# A nanobody against a fission yeast EH domain

An aspartate on a helix of the target formed the polar hub of this site, offering its negative charge and hydrogen-bond acceptors to a nanobody's CDR2 loop. The target was the EH domain of the uncharacterized calcium-binding protein C800.10c from Schizosaccharomyces pombe. All structures and outcomes described here were computed predictions, untested by experiment.

Target sequence: DLTSFCQLFSNVDKAHKGYVSGSEAYSFFLASKLPEDVLAQIWDLSDTNSNGKLNIGEFCISLYLIKLKLSGKELPKVLPSSMLSSVAPL

Starting nanobody: EVQLLESGGGLVQPGGSLRLSCAASGFTFGSGIMSWVRQAPGKGPEWVSGITKYRGRRYYADSVKGRFTISRDNSKNTLYLQMNSLRAEDTAVYYCAKDIFLFIPELPDYRGQGTLVTVSS

In silico complex, binder last:
Amino acid sequence: DLTSFCQLFSNVDKAHKGYVSGSEAYSFFLASKLPEDVLAQIWDLSDTNSNGKLNIGEFCISLYLIKLKLSGKELPKVLPSSMLSSVAPL
Amino acid sequence: EVQLLESGGGLVQPGGSLRLSCAASGFTFGSGIMSWVRQAPGKGPEWVSGITKYRGRRYYADSVKGRFTISRDNSKNTLYLQMNSLRAEDTAVYYCAKDIFLFIPELPDYRGQGTLVTVSS
Repeated sequence: DLTSFCQLFSNVDKAHKGYVSGSEAYSFFLASKLPEDVLAQIWDLSDTNSNGKLNIGEFCISLYLIKLKLSGKELPKVLPSSMLSSVAPL
Repeated sequence: EVQLLESGGGLVQPGGSLRLSCAASGFTFGSGIMSWVRQAPGKGPEWVSGITKYRGRRYYADSVKGRFTISRDNSKNTLYLQMNSLRAEDTAVYYCAKDIFLFIPELPDYRGQGTLVTVSS
């Protein structure tokens, strides 16, 4: 549900910088109530540019991974190319 | 209980190099992000560098990018910070720390005692 994820991005990125920092993401990710080690793994998968920030596509990936884990499924070890393609237009 | 012990600090001239080490005990190395944080005398803490567990992503503050390199050796349960081209403004007590996320601007509760680096002629 990319539309919902993009709306959440705008709510977190209140200054409209085009990215969410690690500190901005911190309390938002903790609200999921997932274990911290799981959240660190989700960040590690999501920050594909290794720059300490999540652009809108990377943020949407992080939300998808949070939902995946909350539904009881395992996280992928590497992001599928289909997932990367789905957020590329953003 | 997890313990972190920093070493490798000392007095060095500007332009010199030092390698800091952080020995970890009481856990397998790094369930989250391992970081270096420094605090200059009379100043607030400054996050310096971090490395993630799973992908090994390495992150640096702009002030040290290109001069410092973070690394780890899982067989020795040790985190390293290679500091090259040192400047007077790098003078600080350096702590290694276990963090949840990058760029937290506070000294983490879960840190070592620190190692002093002094860069001076």

Numbering ran sequentially along each chain, with no antibody scheme applied. The aspartate, Asp44, met the binder's Thr52, Tyr54, Arg55 and Arg57, while binder Tyr59 lay against the adjoining target loop, from Asp47 to Gly52. From CDR3, Phe101 reached a hydrophobic patch formed by the target's Tyr26, Phe29, Leu39 and Trp43. Each variant was built on and compared with the working design, the best sequence up to that point.

## Y59N and I100H

Together, Y59N in CDR2 and I100H in CDR3 were predicted to weaken binding. Tyr59 had hydrogen-bonded to target Asp47 and covered Ser50, Asn51 and Gly52, while Ile100 had rested on target Tyr26 and Glu36. The variant could not be placed reliably. Both swaps gave up nonpolar surface, and either could have been responsible.

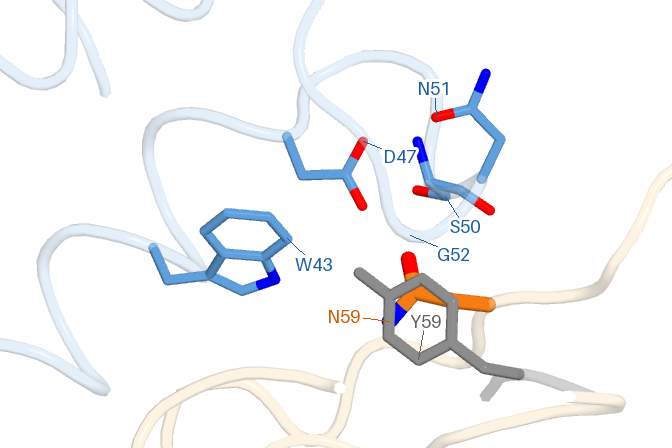
Y59N beside target Trp43, Asp47, Ser50, Asn51 and Gly52, with the old side chain gray, the new one orange and target residues blue. In every panel, a dashed line is a polar contact in that particular model; some don't hold up in repeat predictions, and the text doesn't count them.

## R57Y and F101N

The modelled interface deteriorated with R57Y in CDR2 and F101N in CDR3. Arg57 had formed a salt bridge with target Asp44 and hydrogen bonds to Ser50 and the backbone of Asp44 and Asp47. Tyrosine lacked its charge, and asparagine offered the hydrophobic patch a polar amide in place of a ring. No dependable structure emerged, and the two effects could not be separated.

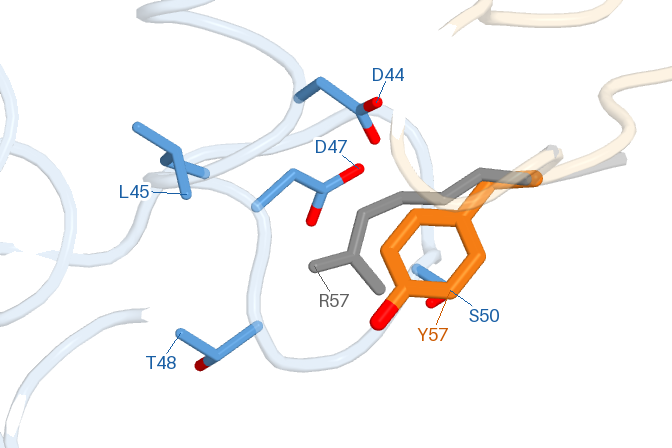
R57Y with target Asp44, Leu45, Asp47, Thr48 and Ser50.

## R55T and R57K

The CDR2 swaps R55T and R57K left predicted binding essentially unchanged. Thr55 kept the backbone hydrogen bond to target Asp44 and added one from its side chain. Lys57 preserved the salt bridge and the bonds to the target backbone, though not the bond to Ser50. Binder Tyr54 also gained packing on target Asp44 and Leu45. Another flexible cation apparently sufficed at position 57 in this pairing, but the starting sequence remained the working design.

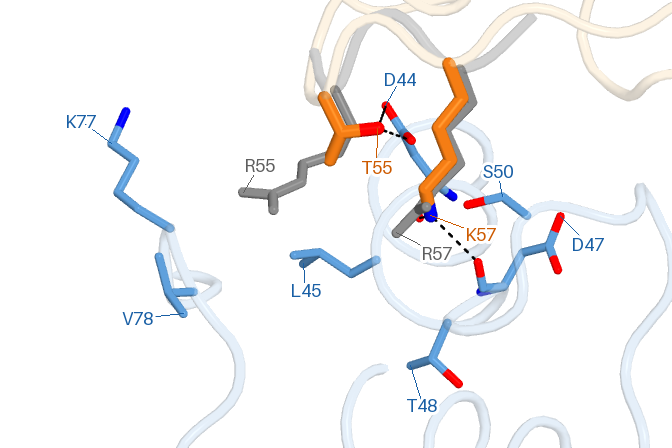
R55T and R57K with target Asp44, Leu45, Asp47, Ser50 and Lys77.

## Y54R

Y54R in CDR2 was predicted to weaken binding greatly. Tyr54 had lain against target Gln41 and bonded to Asp44 through its backbone. Arginine might have seemed a good match for this acidic neighborhood, yet the binder's placement became uncertain. The position probably depended more on a flat ring than on added charge.

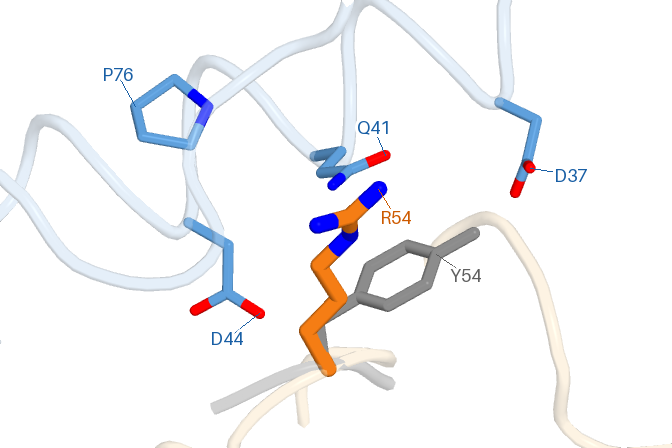
Y54R laid onto the earlier design's pose, near target Asp37, Gln41, Asp44 and Pro76.

## G32K

With G32K in CDR1, the modelled interface deteriorated. Gly32 had only grazed target Ala40, and the lysine variant had no well-defined position on the target. A long side chain may have lacked room, or the loop may have needed glycine's backbone freedom.

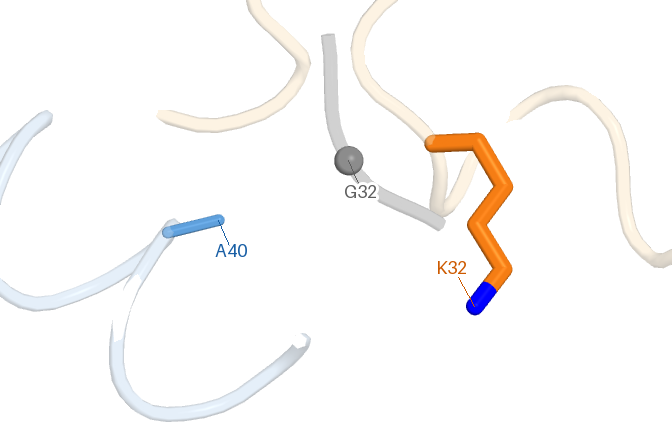
G32K laid onto the earlier design's pose, beside target Ala40.

## Y59T

On its own, Y59T in CDR2 was predicted to weaken binding. Threonine retained a hydroxyl but was probably too short to reach target Asp47 while covering Ser50, Asn51 and Gly52 as tyrosine had. The complex was too uncertain for new contacts to be assigned.

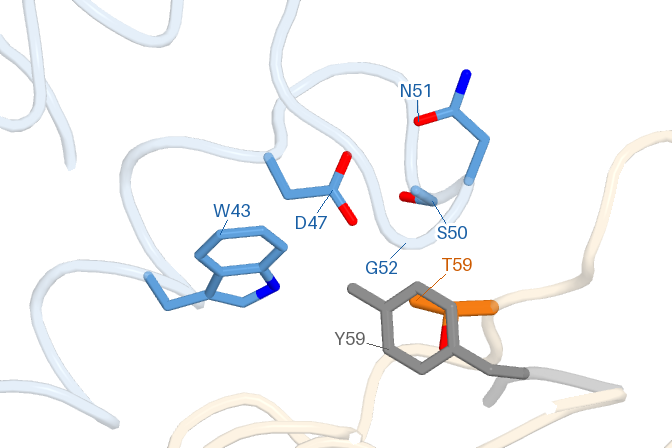
Y59T with target Trp43, Asp47, Ser50, Asn51 and Gly52.

## G32V

The CDR1 swap G32V made the modelled interface deteriorate. Where glycine had brushed target Ala40, valine yielded no trustworthy arrangement. Since a compact hydrophobic residue and a long charged one had both fared poorly, the likely difficulty was added bulk or lost flexibility.

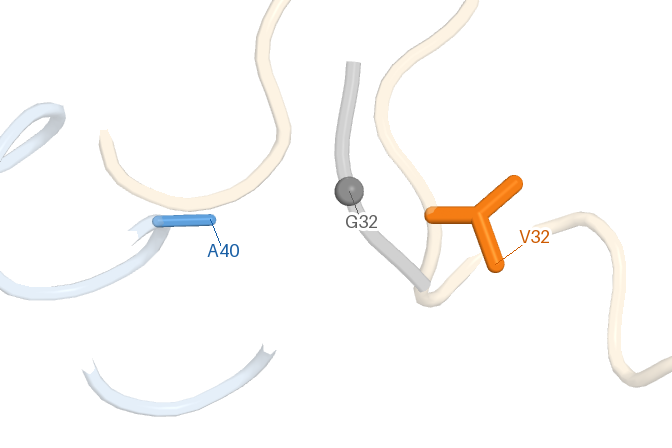
G32V laid onto the earlier design's pose, beside target Ala40.

## F101M and P108F

F101M and P108F, both in CDR3, were predicted to strengthen binding greatly, and this variant became the working design. Met101 kept the contacts with target Tyr26, Phe29 and Trp43, exchanging Leu39 for Ala25. Elsewhere, binder Ile100 reached target Ala40, binder Phe103 met target Trp43, and binder Arg57 bonded to the backbone of target Leu45.

A flexible methionine may have let the loop settle better into the hydrophobic patch. Position 108 made no lasting target contact before or after, but removing its proline could also have reshaped CDR3, so neither swap could be credited alone.

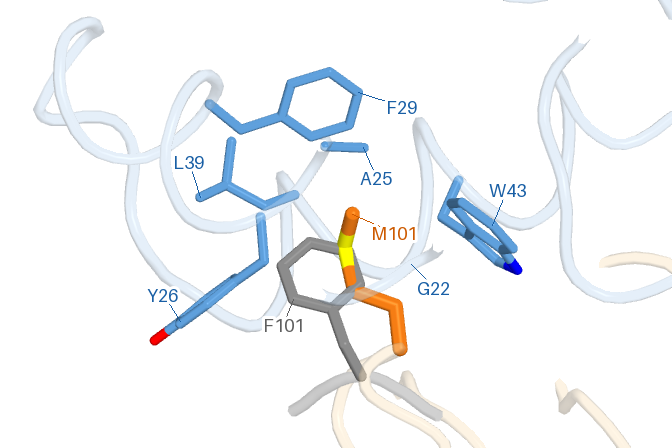
F101M among target Gly22, Ala25, Tyr26, Phe29, Leu39 and Trp43.

## P105F

The modelled interface deteriorated sharply with P105F in CDR3. Neither residue at this position held a steady contact with the target, but its neighbors shifted. Binder Leu102 left target Ser23 and Tyr26 for Gly52, binder Ile104 moved onto Tyr26, and Met101 lost target Ala25. The proline had plausibly supported the loop shape that presented these side chains.

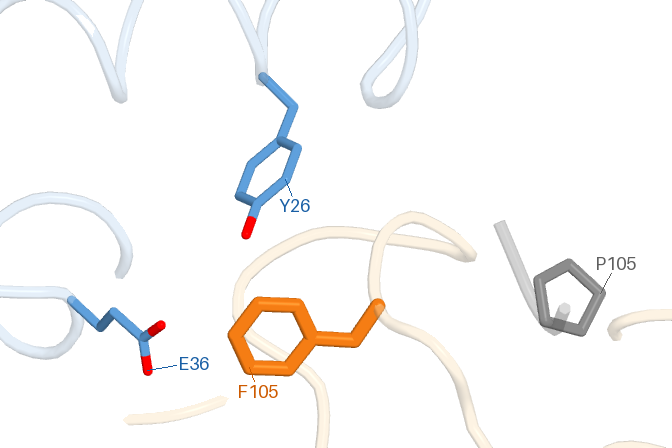
P105F near target Tyr26 and Glu36, with the old binder laid onto the new pose.

## T52M and Y59A

Combining T52M and Y59A in CDR2 was predicted to weaken binding severely. In the working design, Thr52 hydrogen-bonded to target Asp44, and Tyr59 to both Trp43 and Asp47 of the target. The swaps removed both hydroxyls along with the tyrosine ring, and no reliable binding geometry remained. How much each contributed was unresolved.

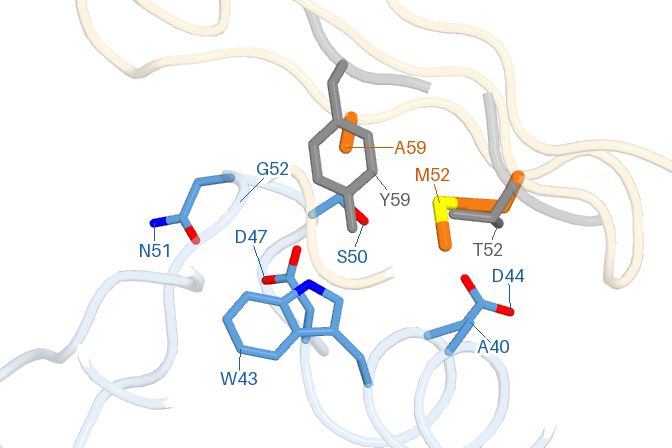
T52M and Y59A with target Ala40, Trp43, Asp44, Asp47 and Ser50.

## T52K

A large deterioration of the modelled interface followed T52K in CDR2. Thr52 had nestled against target Asp44 and hydrogen-bonded to it. Lysine could in principle have formed a salt bridge, but the variant could not be positioned with confidence. Like methionine, it was probably too long for a place so close to the aspartate.

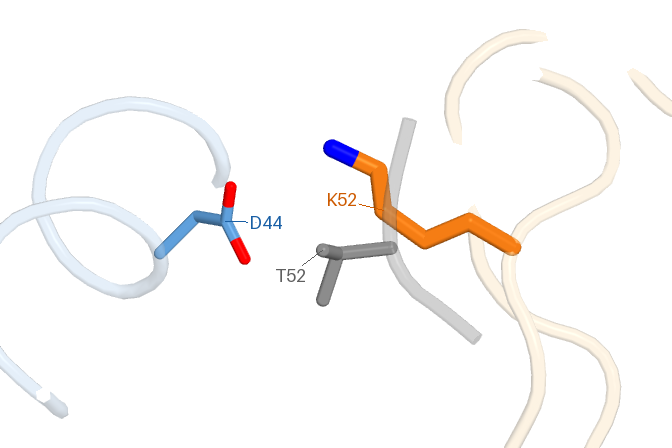
T52K beside target Asp44.

## S31Y

S31Y in CDR1 was predicted to strengthen binding and was carried forward. Serine had touched target Asp37, whereas tyrosine spanned Asp37 and Gln41, a helical turn apart. Binder Tyr54 gained target Pro76, and Met101 traded target Ala25 for Leu39. The larger ring seemed to extend the interface along the helix surface.

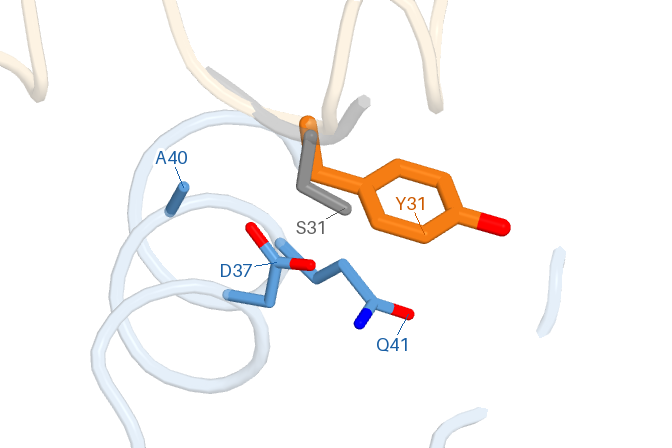
S31Y with target Asp37, Ala40 and Gln41.

## F103T

With F103T in CDR3, the modelled interface deteriorated. Phe103 had covered target Trp43 and Gly52, but Thr103 lay against Tyr26 instead. Other CDR3 residues found new partners, while in CDR2 Tyr54 lost target Pro76 and Arg57 lost target Thr48 and its bond to the Leu45 backbone. A small polar residue apparently could not replace the ring in holding the binder's orientation.

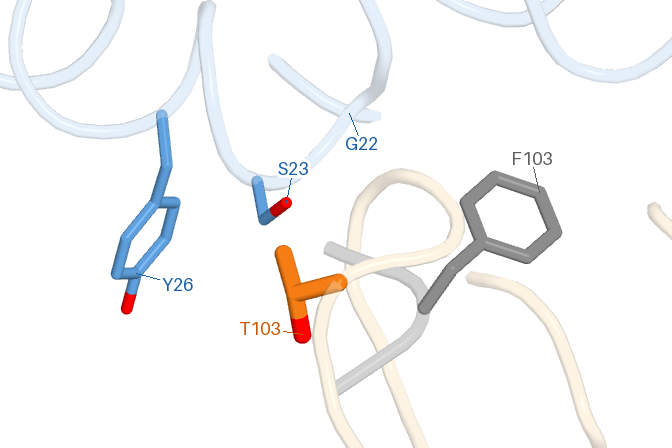
F103T near target Gly22, Ser23 and Tyr26, with the old binder laid onto the new pose.

## L107E

The modelled interface improved with L107E in CDR3, which joined the working design. Neither leucine nor glutamate touched the target consistently, and the only new contact was between binder Met101 and target Gly22. The contacts did little to explain the gain, although glutamate may have suited a position facing solvent.

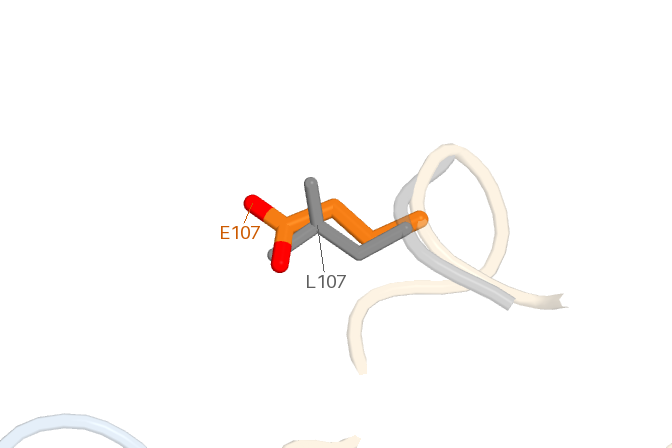
L107E, with no target residue close enough to be drawn.

## M101H

M101H in CDR3 was predicted to weaken binding greatly. Methionine had contacted target Gly22, Tyr26, Phe29, Leu39 and Trp43, while histidine merely skimmed Ser23. Binder Leu102 moved onto Gly22 and Trp43, and binder Tyr31 and Tyr54 lost packing along the helix bearing Asp44. As with the earlier asparagine, the likely obstacle was the cost of burying a polar group in a hydrophobic patch.

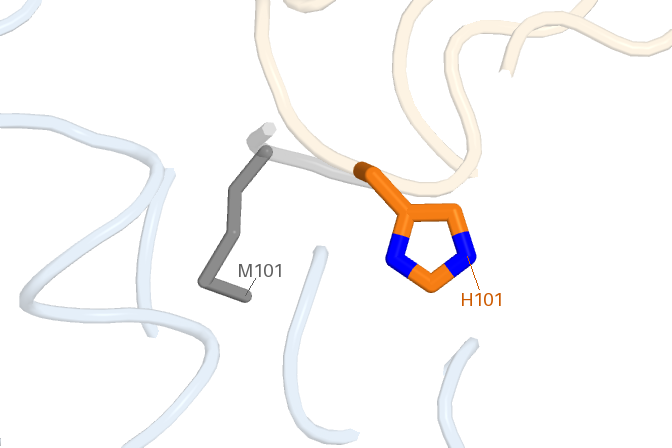
M101H, with the old binder laid onto the new pose and no target residue close enough to be drawn.

## Y59Q

The CDR2 swap Y59Q brought a steep deterioration of the modelled interface. Tyrosine had combined hydrogen bonds to target Trp43 and Asp47 with broad packing on the adjoining loop. Glutamine offered hydrogen-bonding groups but no rigid ring, which may explain why the complex was left poorly defined.

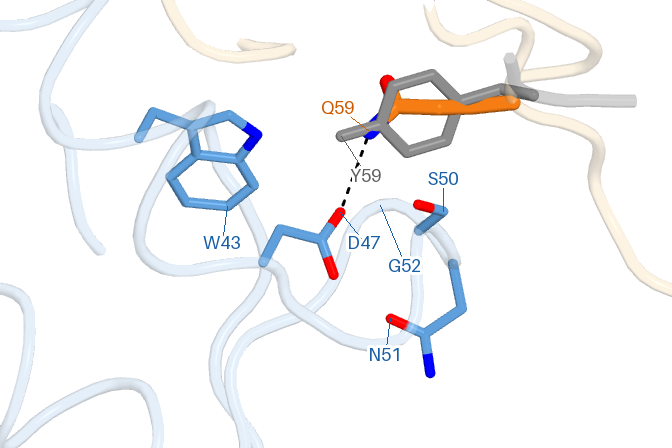
Y59Q with target Trp43, Asp47, Ser50, Asn51 and Gly52.

## Y59K

Binding was predicted to weaken sharply with Y59K in CDR2. A positive charge might have complemented target Asp47, tyrosine's hydrogen-bond partner, but no convincing arrangement was found. Every replacement tried here, alone or paired, had lacked an aromatic ring, suggesting that the target loop favored tyrosine's flat face with a hydroxyl at its tip.

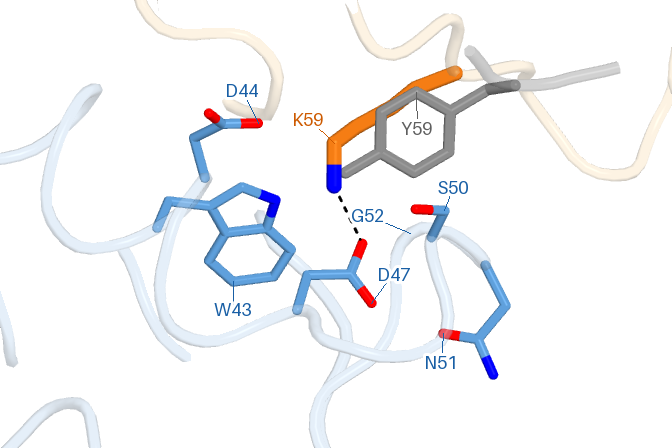
Y59K with target Trp43, Asp44, Asp47, Ser50, Asn51 and Gly52.

## The design with S31Y, F101M, L107E and P108F

The best design overall carried S31Y, F101M, L107E and P108F. Its interface was modelled with confidence, and it was predicted to bind far better than the starting nanobody.

Final sequence: EVQLLESGGGLVQPGGSLRLSCAASGFTFGYGIMSWVRQAPGKGPEWVSGITKYRGRRYYADSVKGRFTISRDNSKNTLYLQMNSLRAEDTAVYYCAKDIMLFIPEEFDYRGQGTLVTVSS

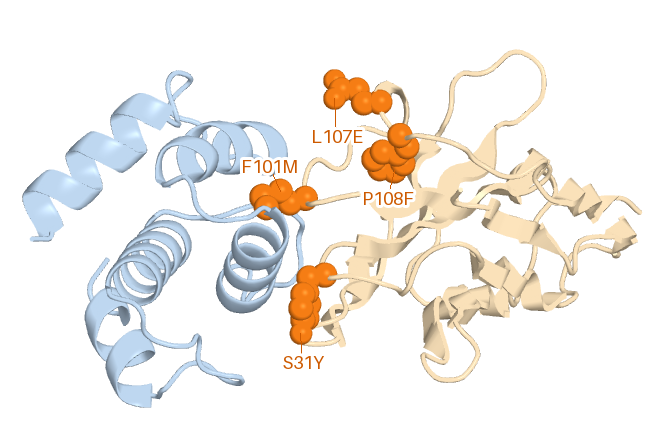
The whole final complex, with the target pale blue, the binder pale orange and the side chains that differ from the start as orange spheres.

## What the target favored in a binder

Around target Asp44 and Asp47, the predictions favored a closely fitted CDR2: a small hydroxyl-bearing residue at 52, tyrosines at 54 and 59, and a cation at 57. Lysine served there alongside threonine at 55, a position whose backbone bond to Asp44 survived the swap. Positive charge at 52, 54 or 59 was disfavored despite the nearby acids.

Over target Tyr26, Phe29, Leu39 and Trp43, they favored hydrophobic CDR3 side chains, with methionine at 101 and phenylalanine at 103, supported by Ile100 and Leu102. Tyrosine at binder position 31 added packing along the helix. Away from direct contact, glutamate at 107 helped, while phenylalanine at 108 was tested only together with Met101. The predictions argued against polar residues at 101 or 103, and against replacing Gly32 or Pro105, which seemed to matter for fit and loop shape despite having little or no contact with the target.